Antibody variants against a RelE/ParE family toxin

The target is a type II toxin-antitoxin system RelE/ParE family toxin from Actinomycetes: MYLIVPDTDTTEQIAALPTEVLREFAEILSVLELTPWAGQPQNADNPDGAVRRWTFGPAHAGQLVYLIDDRAREVHLLMVQWFGTLGDQP

The starting antibody Fv, numbered sequentially along each chain, is: VH: QVQLVQSGAEVKKPGSSVKVSCKASGYTRNIAYMSWVRQAPGQGLEYLGYIYLKFDIMNYNEKFKGRVTITADKSTSTAYMELSSLRSEDTAVYYCARESFSDEDDDDSFVWGQGTMVTVSS VL: DVVMTQSPLSLPVTLGQPASISCRSSQSLLYINGNNYLNWFQQRPGQSPRRLIYKASNRASGVPDRFSGSGSGTDFTLKISRVEAEDVGVYYCMQNLDFRFTFGQGTKLEIK

A model of the two together, with the target as the first chain:
Amino acid sequence: MYLIVPDTDTTEQIAALPTEVLREFAEILSVLELTPWAGQPQNADNPDGAVRRWTFGPAHAGQLVYLIDDRAREVHLLMVQWFGTLGDQP
Amino acid sequence: QVQLVQSGAEVKKPGSSVKVSCKASGYTRNIAYMSWVRQAPGQGLEYLGYIYLKFDIMNYNEKFKGRVTITADKSTSTAYMELSSLRSEDTAVYYCARESFSDEDDDDSFVWGQGTMVTVSS
Amino acid sequence: DVVMTQSPLSLPVTLGQPASISCRSSQSLLYINGNNYLNWFQQRPGQSPRRLIYKASNRASGVPDRFSGSGSGTDFTLKISRVEAEDVGVYYCMQNLDFRFTFGQGTKLEIK
Repeated sequence: MYLIVPDTDTTEQIAALPTEVLREFAEILSVLELTPWAGQPQNADNPDGAVRRWTFGPAHAGQLVYLIDDRAREVHLLMVQWFGTLGDQP
Repeated sequence: QVQLVQSGAEVKKPGSSVKVSCKASGYTRNIAYMSWVRQAPGQGLEYLGYIYLKFDIMNYNEKFKGRVTITADKSTSTAYMELSSLRSEDTAVYYCARESFSDEDDDDSFVWGQGTMVTVSS
Repeated sequence: DVVMTQSPLSLPVTLGQPASISCRSSQSLLYINGNNYLNWFQQRPGQSPRRLIYKASNRASGVPDRFSGSGSGTDFTLKISRVEAEDVGVYYCMQNLDFRFTFGQGTKLEIK
């Protein structure tokens, strides 16, 4: 398993996510603990690159960017962004 | 296997506060939520709120907003729920529940504590 | 809030016979990822609840295969193919679409 490693900035970004997408986000992190290479490469010209991207939420308004440290078995969260409207609730 | 152990029963007067603890034991590296649910005598289950343990993100049922505070101490693997301004209708068994996400065997874990009886009487 | 409505609220069943419990939600529990965030819990007398089914149709670990869940969107069903004495208790459906859980009223299963 890979250890998910946030920092202060990504923790604040996660806290700013709409509550409606938090379950999907948590499920994505669980996938990253086992198969972090399943995300899309951040640079399409470097498909084997260790910086990956995972979109989430309605209209793919959420974006997670992360770095795989395969030797340390760690996934470093680099950026969590939400581009949708705040307060989107059913 | 994760096990949740809650603090003991409490008898409280109206207008006071109660703080219930929930200690998780067992091995876990998974992403997890700790939720609080109550059950009045002879009645169904009612959600109070949660804490996303890794990131300290909390959310509360609007019915209880302003009266419920949920916290955690990661060093002791213990979550807390505090309910203030107690009323007789707050008499219930209070449960913690831990939800964790694991890709191993495609199974999500959802484990309940043993419950804590809180009695509010004048 | 998402309102969960169970029927029946009382279910007397003869040992060895099938049982079925319905749950309806006031809004769809089908998320954009294709999962239905609907759970079934069993609460035996004097015990904490125990999860039987998650994501509408998946049996939790250690749950006998006589329990099965089905449904999608707003209408869900828990079935017990052959009721045993140990199945006595109250059954709850619960939605966990966004961690702000809501529960059905409960269905009390009794052996007649």

All structures and binding effects here are computed predictions, not measurements.

Is a mutant with alanine in place of heavy-chain Ile57 and isoleucine in place of heavy-chain Glu99 an upgrade over the start?

Prediction: No, it's a large downgrade, and the start remains the working design. Ile57, in CDR-H2, rests against target Ile14 and Ala15, while Glu99, in CDR-H3, forms a salt bridge with target Arg23. The mutant cannot be placed reliably, plausibly because it gives up both hydrophobic bulk and a complementary charge.

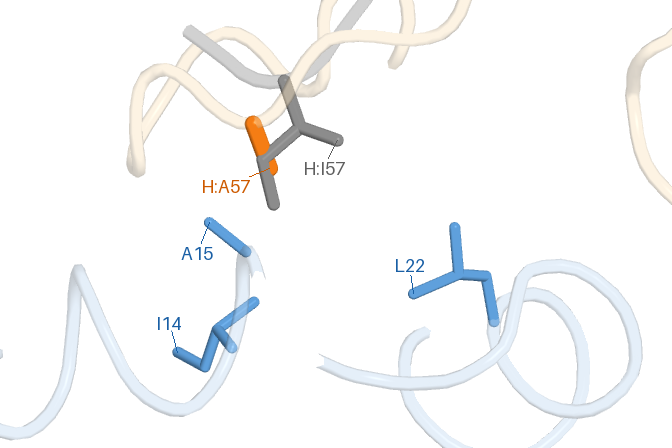
Alanine in place of heavy-chain Ile57 near target Ile14, Ala15 and Leu22, with the old side chain gray, the new orange and target residues blue. Throughout, dashed lines are the polar contacts of just the one model drawn; the discussion ignores those that don't recur across predictions.

Claim: phenylalanine in place of heavy-chain Asp103, with glutamine in place of light-chain Phe99, makes a better binder. Agree or disagree?

Prediction: Disagree; it's about equal and is not kept. Position 103 loses its contact with target Leu34. In CDR-L3, Phe99 lies against target Leu22 and Arg23, whereas glutamine only grazes Arg23. Neither original side chain seems essential.

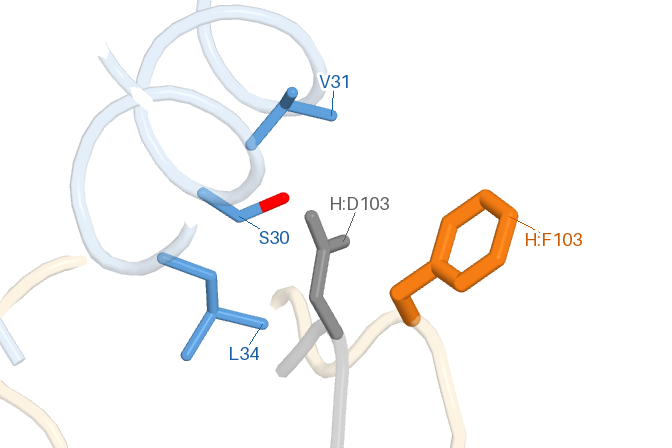
Phenylalanine in place of heavy-chain Asp103, near target Ser30, Val31 and Leu34.

With serine in place of heavy-chain Asp103, arginine in place of light-chain Ile32 and isoleucine in place of light-chain Phe99, do we lose affinity?

Prediction: No, we gain it, and this becomes the working design. Arg32, in CDR-L1, trades contact with target Pro58 for a salt bridge to target Glu24. Ser103 meets target Val31 instead of Leu34, and Ile99 retains target Leu22. The new charge pair may help, but no replacement is tested alone.

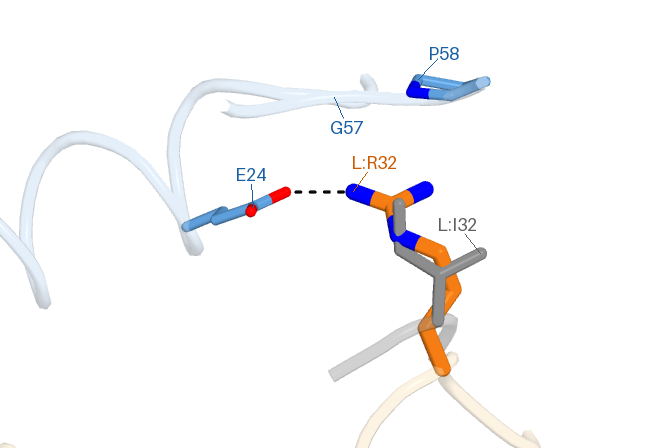
Arginine in place of light-chain Ile32, near target Glu24, Gly57 and Pro58.

Would lysine in place of heavy-chain Arg29, isoleucine in place of heavy-chain Phe55 and threonine in place of light-chain Tyr37 help or hurt?

Prediction: Hurt, badly. Phe55 sits among target Pro6, Ile14, Leu29 and Leu77, Tyr37 leans on target Arg23, and Arg29 just reaches target Glu33. No dependable binding position emerges for the mutant, perhaps because smaller side chains cannot cover what the two rings do.

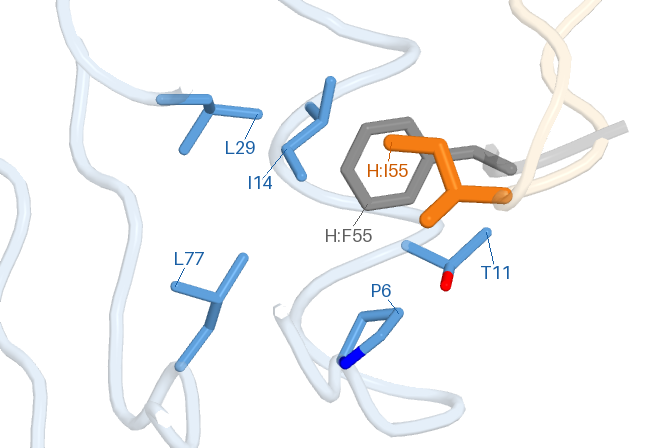
Isoleucine in place of heavy-chain Phe55, near target Pro6, Ile14, Leu29 and Leu77.

For tighter binding, is it worth synthesizing a heavy-chain mutant with valine in place of Phe101, tyrosine in place of Ser103 and glutamine in place of Asp108?

Prediction: No, it probably binds worse. Val101 keeps target Ala26 and Glu27 but loses Arg23 and a backbone hydrogen bond to Ser30. Tyr103 bonds to that serine but leaves target Val31, and position 108 makes no lasting contact either way. Valine may be too short for this helix surface.

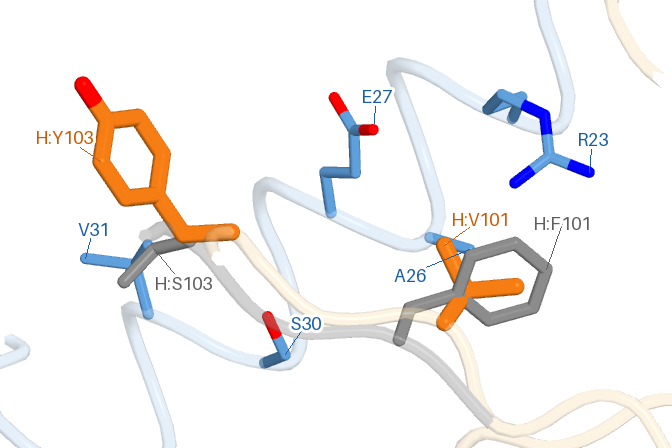
Valine and tyrosine in place of heavy-chain Phe101 and Ser103, near target Arg23, Ala26, Glu27, Ser30 and Val31.

Are glutamine in place of heavy-chain Arg29 and arginine in place of both heavy-chain Tyr52 and light-chain Tyr37 an upgrade?

Prediction: No, they're a severe downgrade. The modelled complex is uncertain, so explanations are tentative. Tyr52 skims nonpolar target Ile14, Phe25, Ala26 and Leu29, an unlikely home for a charge, and Arg37 could repel target Arg23.

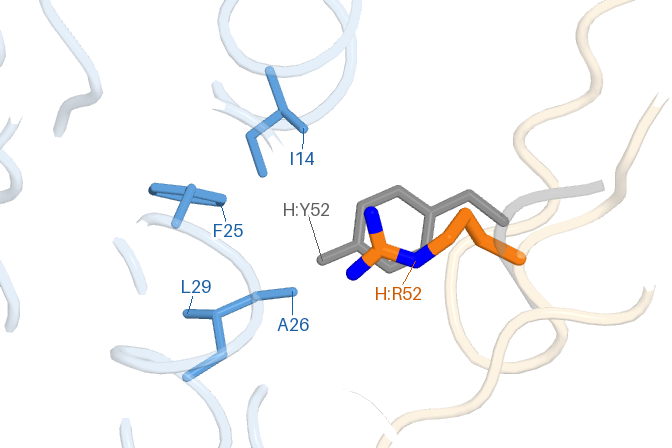
Arginine in place of heavy-chain Tyr52, overlaid on the working design's pose near target Ile14, Phe25, Ala26 and Leu29.

Claim: binding improves with phenylalanine in place of heavy-chain Ile31, leucine in place of heavy-chain Phe101 and tryptophan in place of light-chain Asn96. Agree or disagree?

Prediction: Disagree; it binds far worse. Ile31, in CDR-H1, fits against target Ala26 and Leu29, Phe101 lies along the same helix, and Asn96 makes a backbone hydrogen bond with target Arg23. Rings at 31 and 96 may crowd that helix, though no trustworthy mutant complex confirms it.

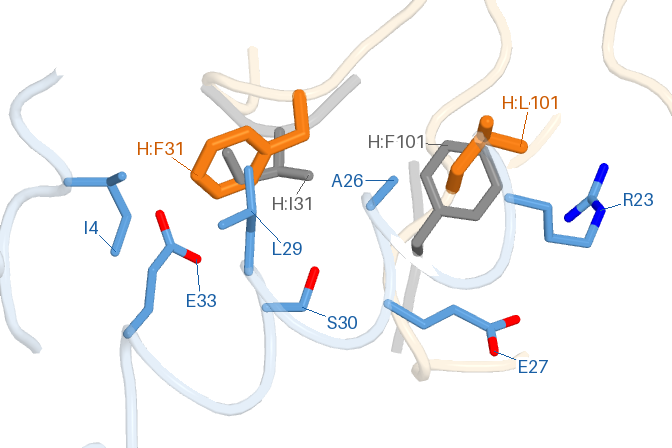
Phenylalanine and leucine in place of heavy-chain Ile31 and Phe101, near target Arg23, Ala26, Glu27 and Leu29.

With threonine in place of heavy-chain Arg29, glutamate in place of heavy-chain Phe101 and histidine in place of light-chain Tyr37, do we lose affinity?

Prediction: Yes, it falls sharply. Glu101 hydrogen-bonds to target Ser30 but covers less of the helix and brings a like charge near target Glu33. Thr29 has no stable partner, and His37 only brushes target Arg23. Heavy-chain Ile31 loses its packing and heavy-chain Lys54 its bond to target Ile4; new polar contacts elsewhere apparently cannot compensate.

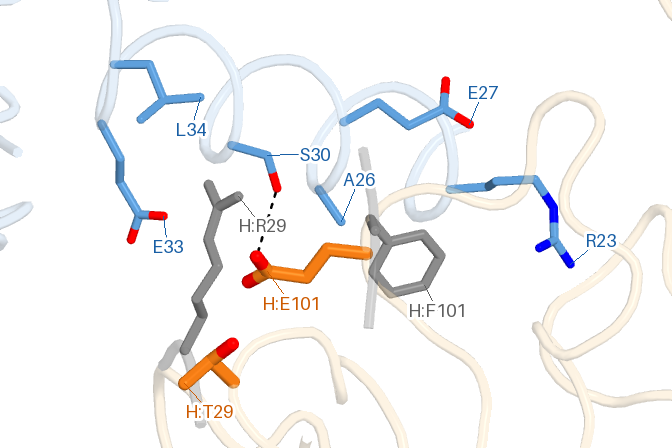
Glutamate and threonine in place of heavy-chain Phe101 and Arg29, near target Ala26, Ser30 and Glu33.

In the heavy chain, would leucine in place of both Arg29 and Tyr52, with arginine in place of Lys54, help or hurt?

Prediction: Hurt. Lys54 hydrogen-bonds to the backbone of target Ile4, whereas arginine merely skirts that strand. Leu52 keeps only a faint contact with target Ile14, and position 29 stays marginal. A looser CDR-H2 fit is a plausible cause.

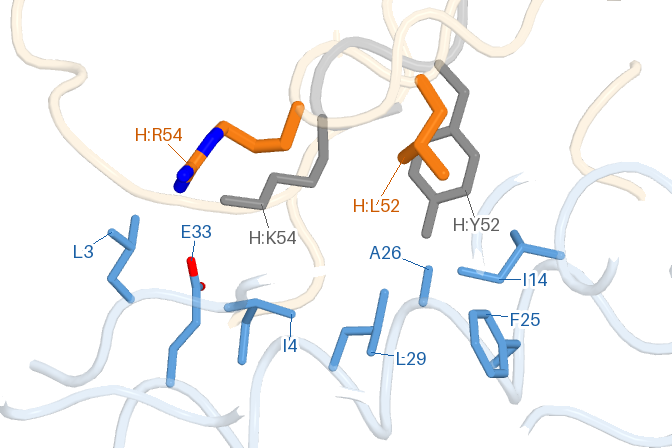
Arginine and leucine in place of heavy-chain Lys54 and Tyr52, near target Leu3, Ile4 and Ile14.

Is a mutant with tryptophan in place of both heavy-chain Glu99 and Ser103, and lysine in place of light-chain Arg32, worth making for tighter binding?

Prediction: No, it probably binds far worse. Lys32 preserves the salt bridge to target Glu24, and Trp103 reaches target Ser30 and Leu34. Trp99, however, cannot pair with the charge of target Arg23, making that lost bridge the leading suspect.

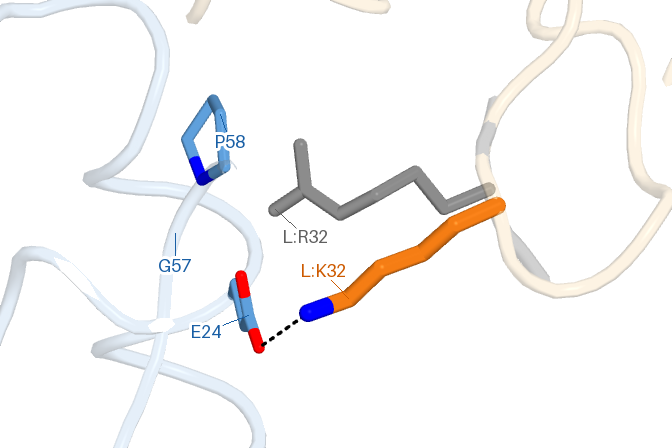
Lysine in place of light-chain Arg32, near target Glu24, Gly57 and Pro58.

Are aspartate in place of heavy-chain Ser103, isoleucine in place of light-chain Arg32 and asparagine in place of light-chain Asp98 an upgrade?

Prediction: Yes, and this becomes the working design. The first two restore starting residues: Asp103 grazes target Leu34, and Ile32 covers target Gly57 and Pro58, giving up the salt bridge. Asn98 settles against target Thr19, where aspartate has no consistent contact. Removing a negative charge near target Glu20 may contribute.

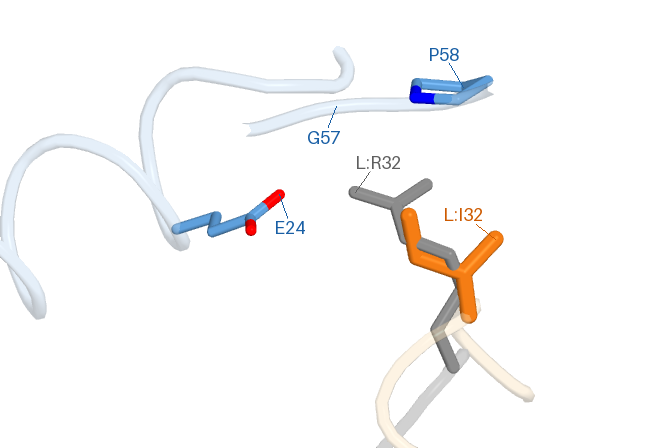
Isoleucine in place of light-chain Arg32, near target Glu24, Gly57 and Pro58.

Claim: lysine in place of heavy-chain Arg29, with leucine in place of both heavy-chain Tyr33 and light-chain Ile32, improves binding. Agree or disagree?

Prediction: Disagree; it binds worse. In the working design, Arg29 now forms a salt bridge with target Glu33, which lysine does not reproduce. Leu33 loses the ring's faint contacts with target Leu22 and Ala26, while Leu32 keeps isoleucine's partners. The contacts do not settle which replacement matters.

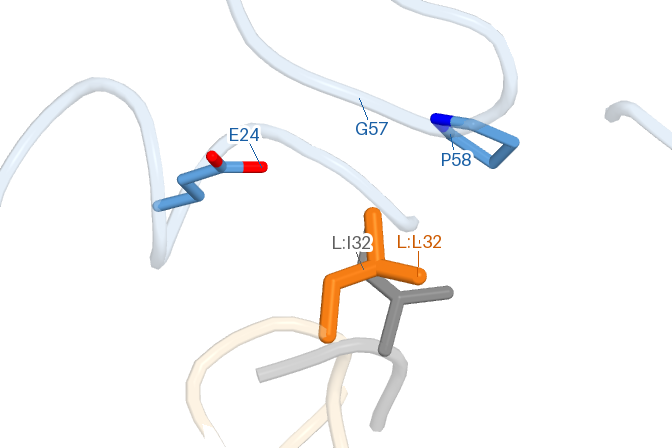
Leucine in place of light-chain Ile32, near target Glu24, Gly57 and Pro58.

With tyrosine in place of heavy-chain Lys54, glutamine in place of heavy-chain Ser102 and asparagine in place of light-chain Ile32, do we lose affinity?

Prediction: Yes, a great deal. Tyr54 keeps the bond to target Ile4 and adds Pro6, and position 102 still brushes target Ser30. Polar Asn32 hardly engages target Gly57 and Pro58, and heavy-chain Phe101 loses its backbone bond to target Ser30. These modest shifts do not fully explain the drop.

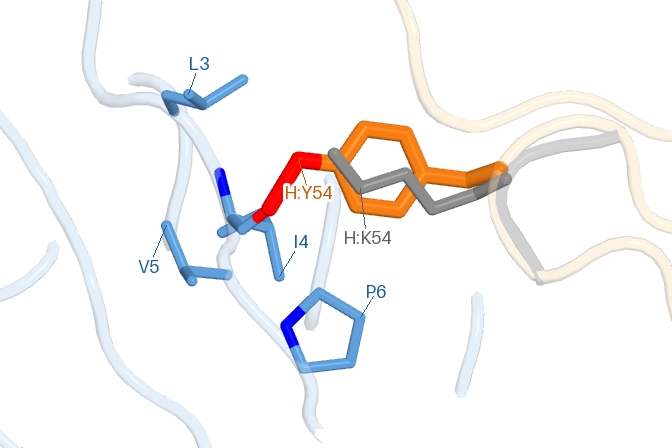
Tyrosine in place of heavy-chain Lys54, near target Leu3, Ile4, Val5 and Pro6.

Would phenylalanine in place of both heavy-chain Tyr33 and Tyr52 help or hurt?

Prediction: Help, greatly, and this becomes the working design. Phe52 sits firmly against target Ile14, which tyrosine only skims, while Phe33 still lightly touches target Leu22 and Ala26. Light-chain Asn98 also gains a hydrogen bond to target Thr19. Shedding hydroxyls while keeping the rings probably suits this nonpolar surface, though the two effects cannot be separated.

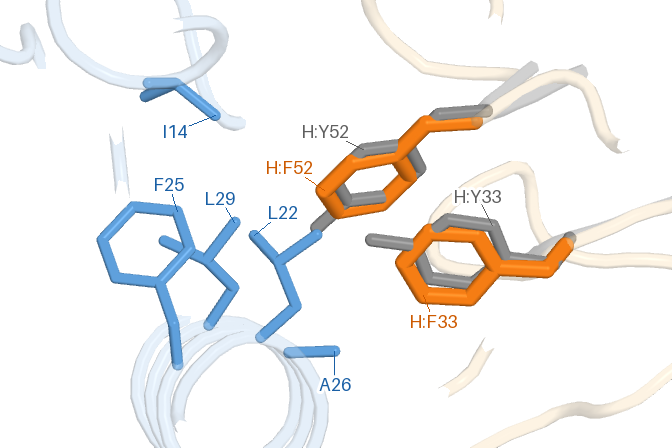
Phenylalanine in place of heavy-chain Tyr33 and Tyr52, near target Ile14, Leu22, Phe25, Ala26 and Leu29.

For tighter binding, is it worth synthesizing a mutant with methionine in place of both heavy-chain Phe33 and light-chain Ile99, and valine in place of heavy-chain Ile57?

Prediction: No, it probably binds worse. Both methionines contact target Leu22, but the shorter Val57 loses target Thr11 and Ile14, keeping only Ala15. That loss, or the cost of ordering flexible methionines, may outweigh the gains.

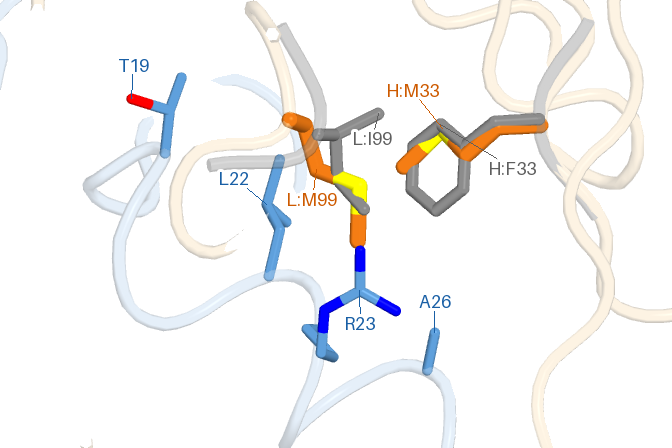
Methionine in place of light-chain Ile99 and heavy-chain Phe33, near target Thr19, Leu22, Arg23 and Ala26.

Are lysine in place of heavy-chain Arg29, methionine in place of heavy-chain Phe101 and alanine in place of light-chain Tyr31 an upgrade?

Prediction: No, they're a sideways move and are not kept. Lys29 loses target Met1 and Glu33, and Ala31 loses the hydrogen bond to target Glu24. Met101 holds target Ala26 and Glu27 but not Arg23 or Ser30. New contacts may compensate: heavy-chain Asn30 and Ile31 meet target Glu33, and heavy-chain Tyr50 meets target Leu22.

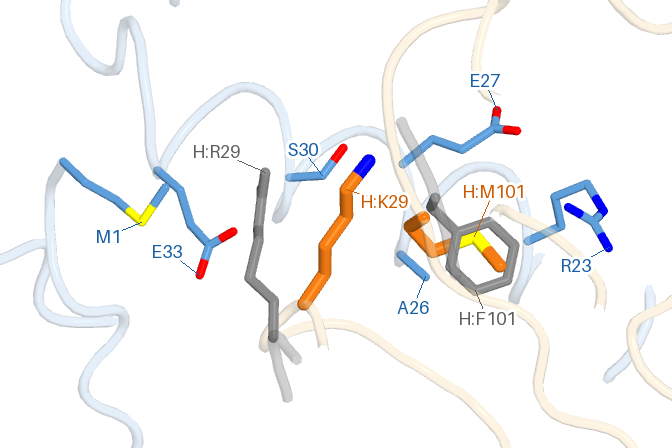
Methionine and lysine in place of heavy-chain Phe101 and Arg29, near target Met1, Ala26, Glu27 and Glu33.

The best design differs from the start by heavy-chain Phe33 and Phe52 and light-chain Asn98 and Ile99, and is predicted to bind far better: VH: QVQLVQSGAEVKKPGSSVKVSCKASGYTRNIAFMSWVRQAPGQGLEYLGYIFLKFDIMNYNEKFKGRVTITADKSTSTAYMELSSLRSEDTAVYYCARESFSDEDDDDSFVWGQGTMVTVSS VL: DVVMTQSPLSLPVTLGQPASISCRSSQSLLYINGNNYLNWFQQRPGQSPRRLIYKASNRASGVPDRFSGSGSGTDFTLKISRVEAEDVGVYYCMQNLNIRFTFGQGTKLEIK

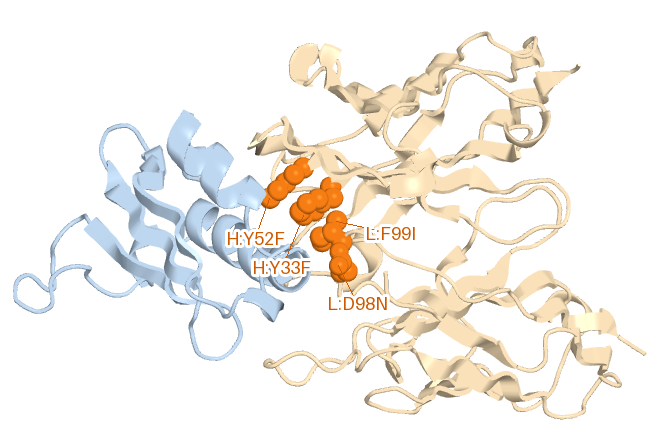
The final complex, with the target pale blue, the binder pale orange and side chains that differ from the start as orange spheres.

The predictions favor hydrophobic coverage of the target's helices, edged with polar contacts, although every lesson comes from combined replacements. In the heavy chain, that means phenylalanine at 33, 52 and 55 and isoleucine at 31 and 57, facing the surface around target Ile14, Ala26 and Leu29. Heavy-chain 101 suits a large nonpolar residue, with phenylalanine retained and methionine apparently tolerated.

The favored polar partners are heavy-chain Glu99 and light-chain Asn96 for target Arg23, heavy-chain Lys54 for the target Ile4 backbone, and neutral light-chain Asn98 for target Thr19. Light-chain Tyr37 and Ile99 flank target Arg23, and light-chain Ile32 covers target Gly57 and Pro58. The predictions argue against charges at heavy-chain 52 or 101, smaller residues at heavy-chain 55 or 57, bulky rings at heavy-chain 31 or light-chain 96, and removing the acid that pairs with target Arg23.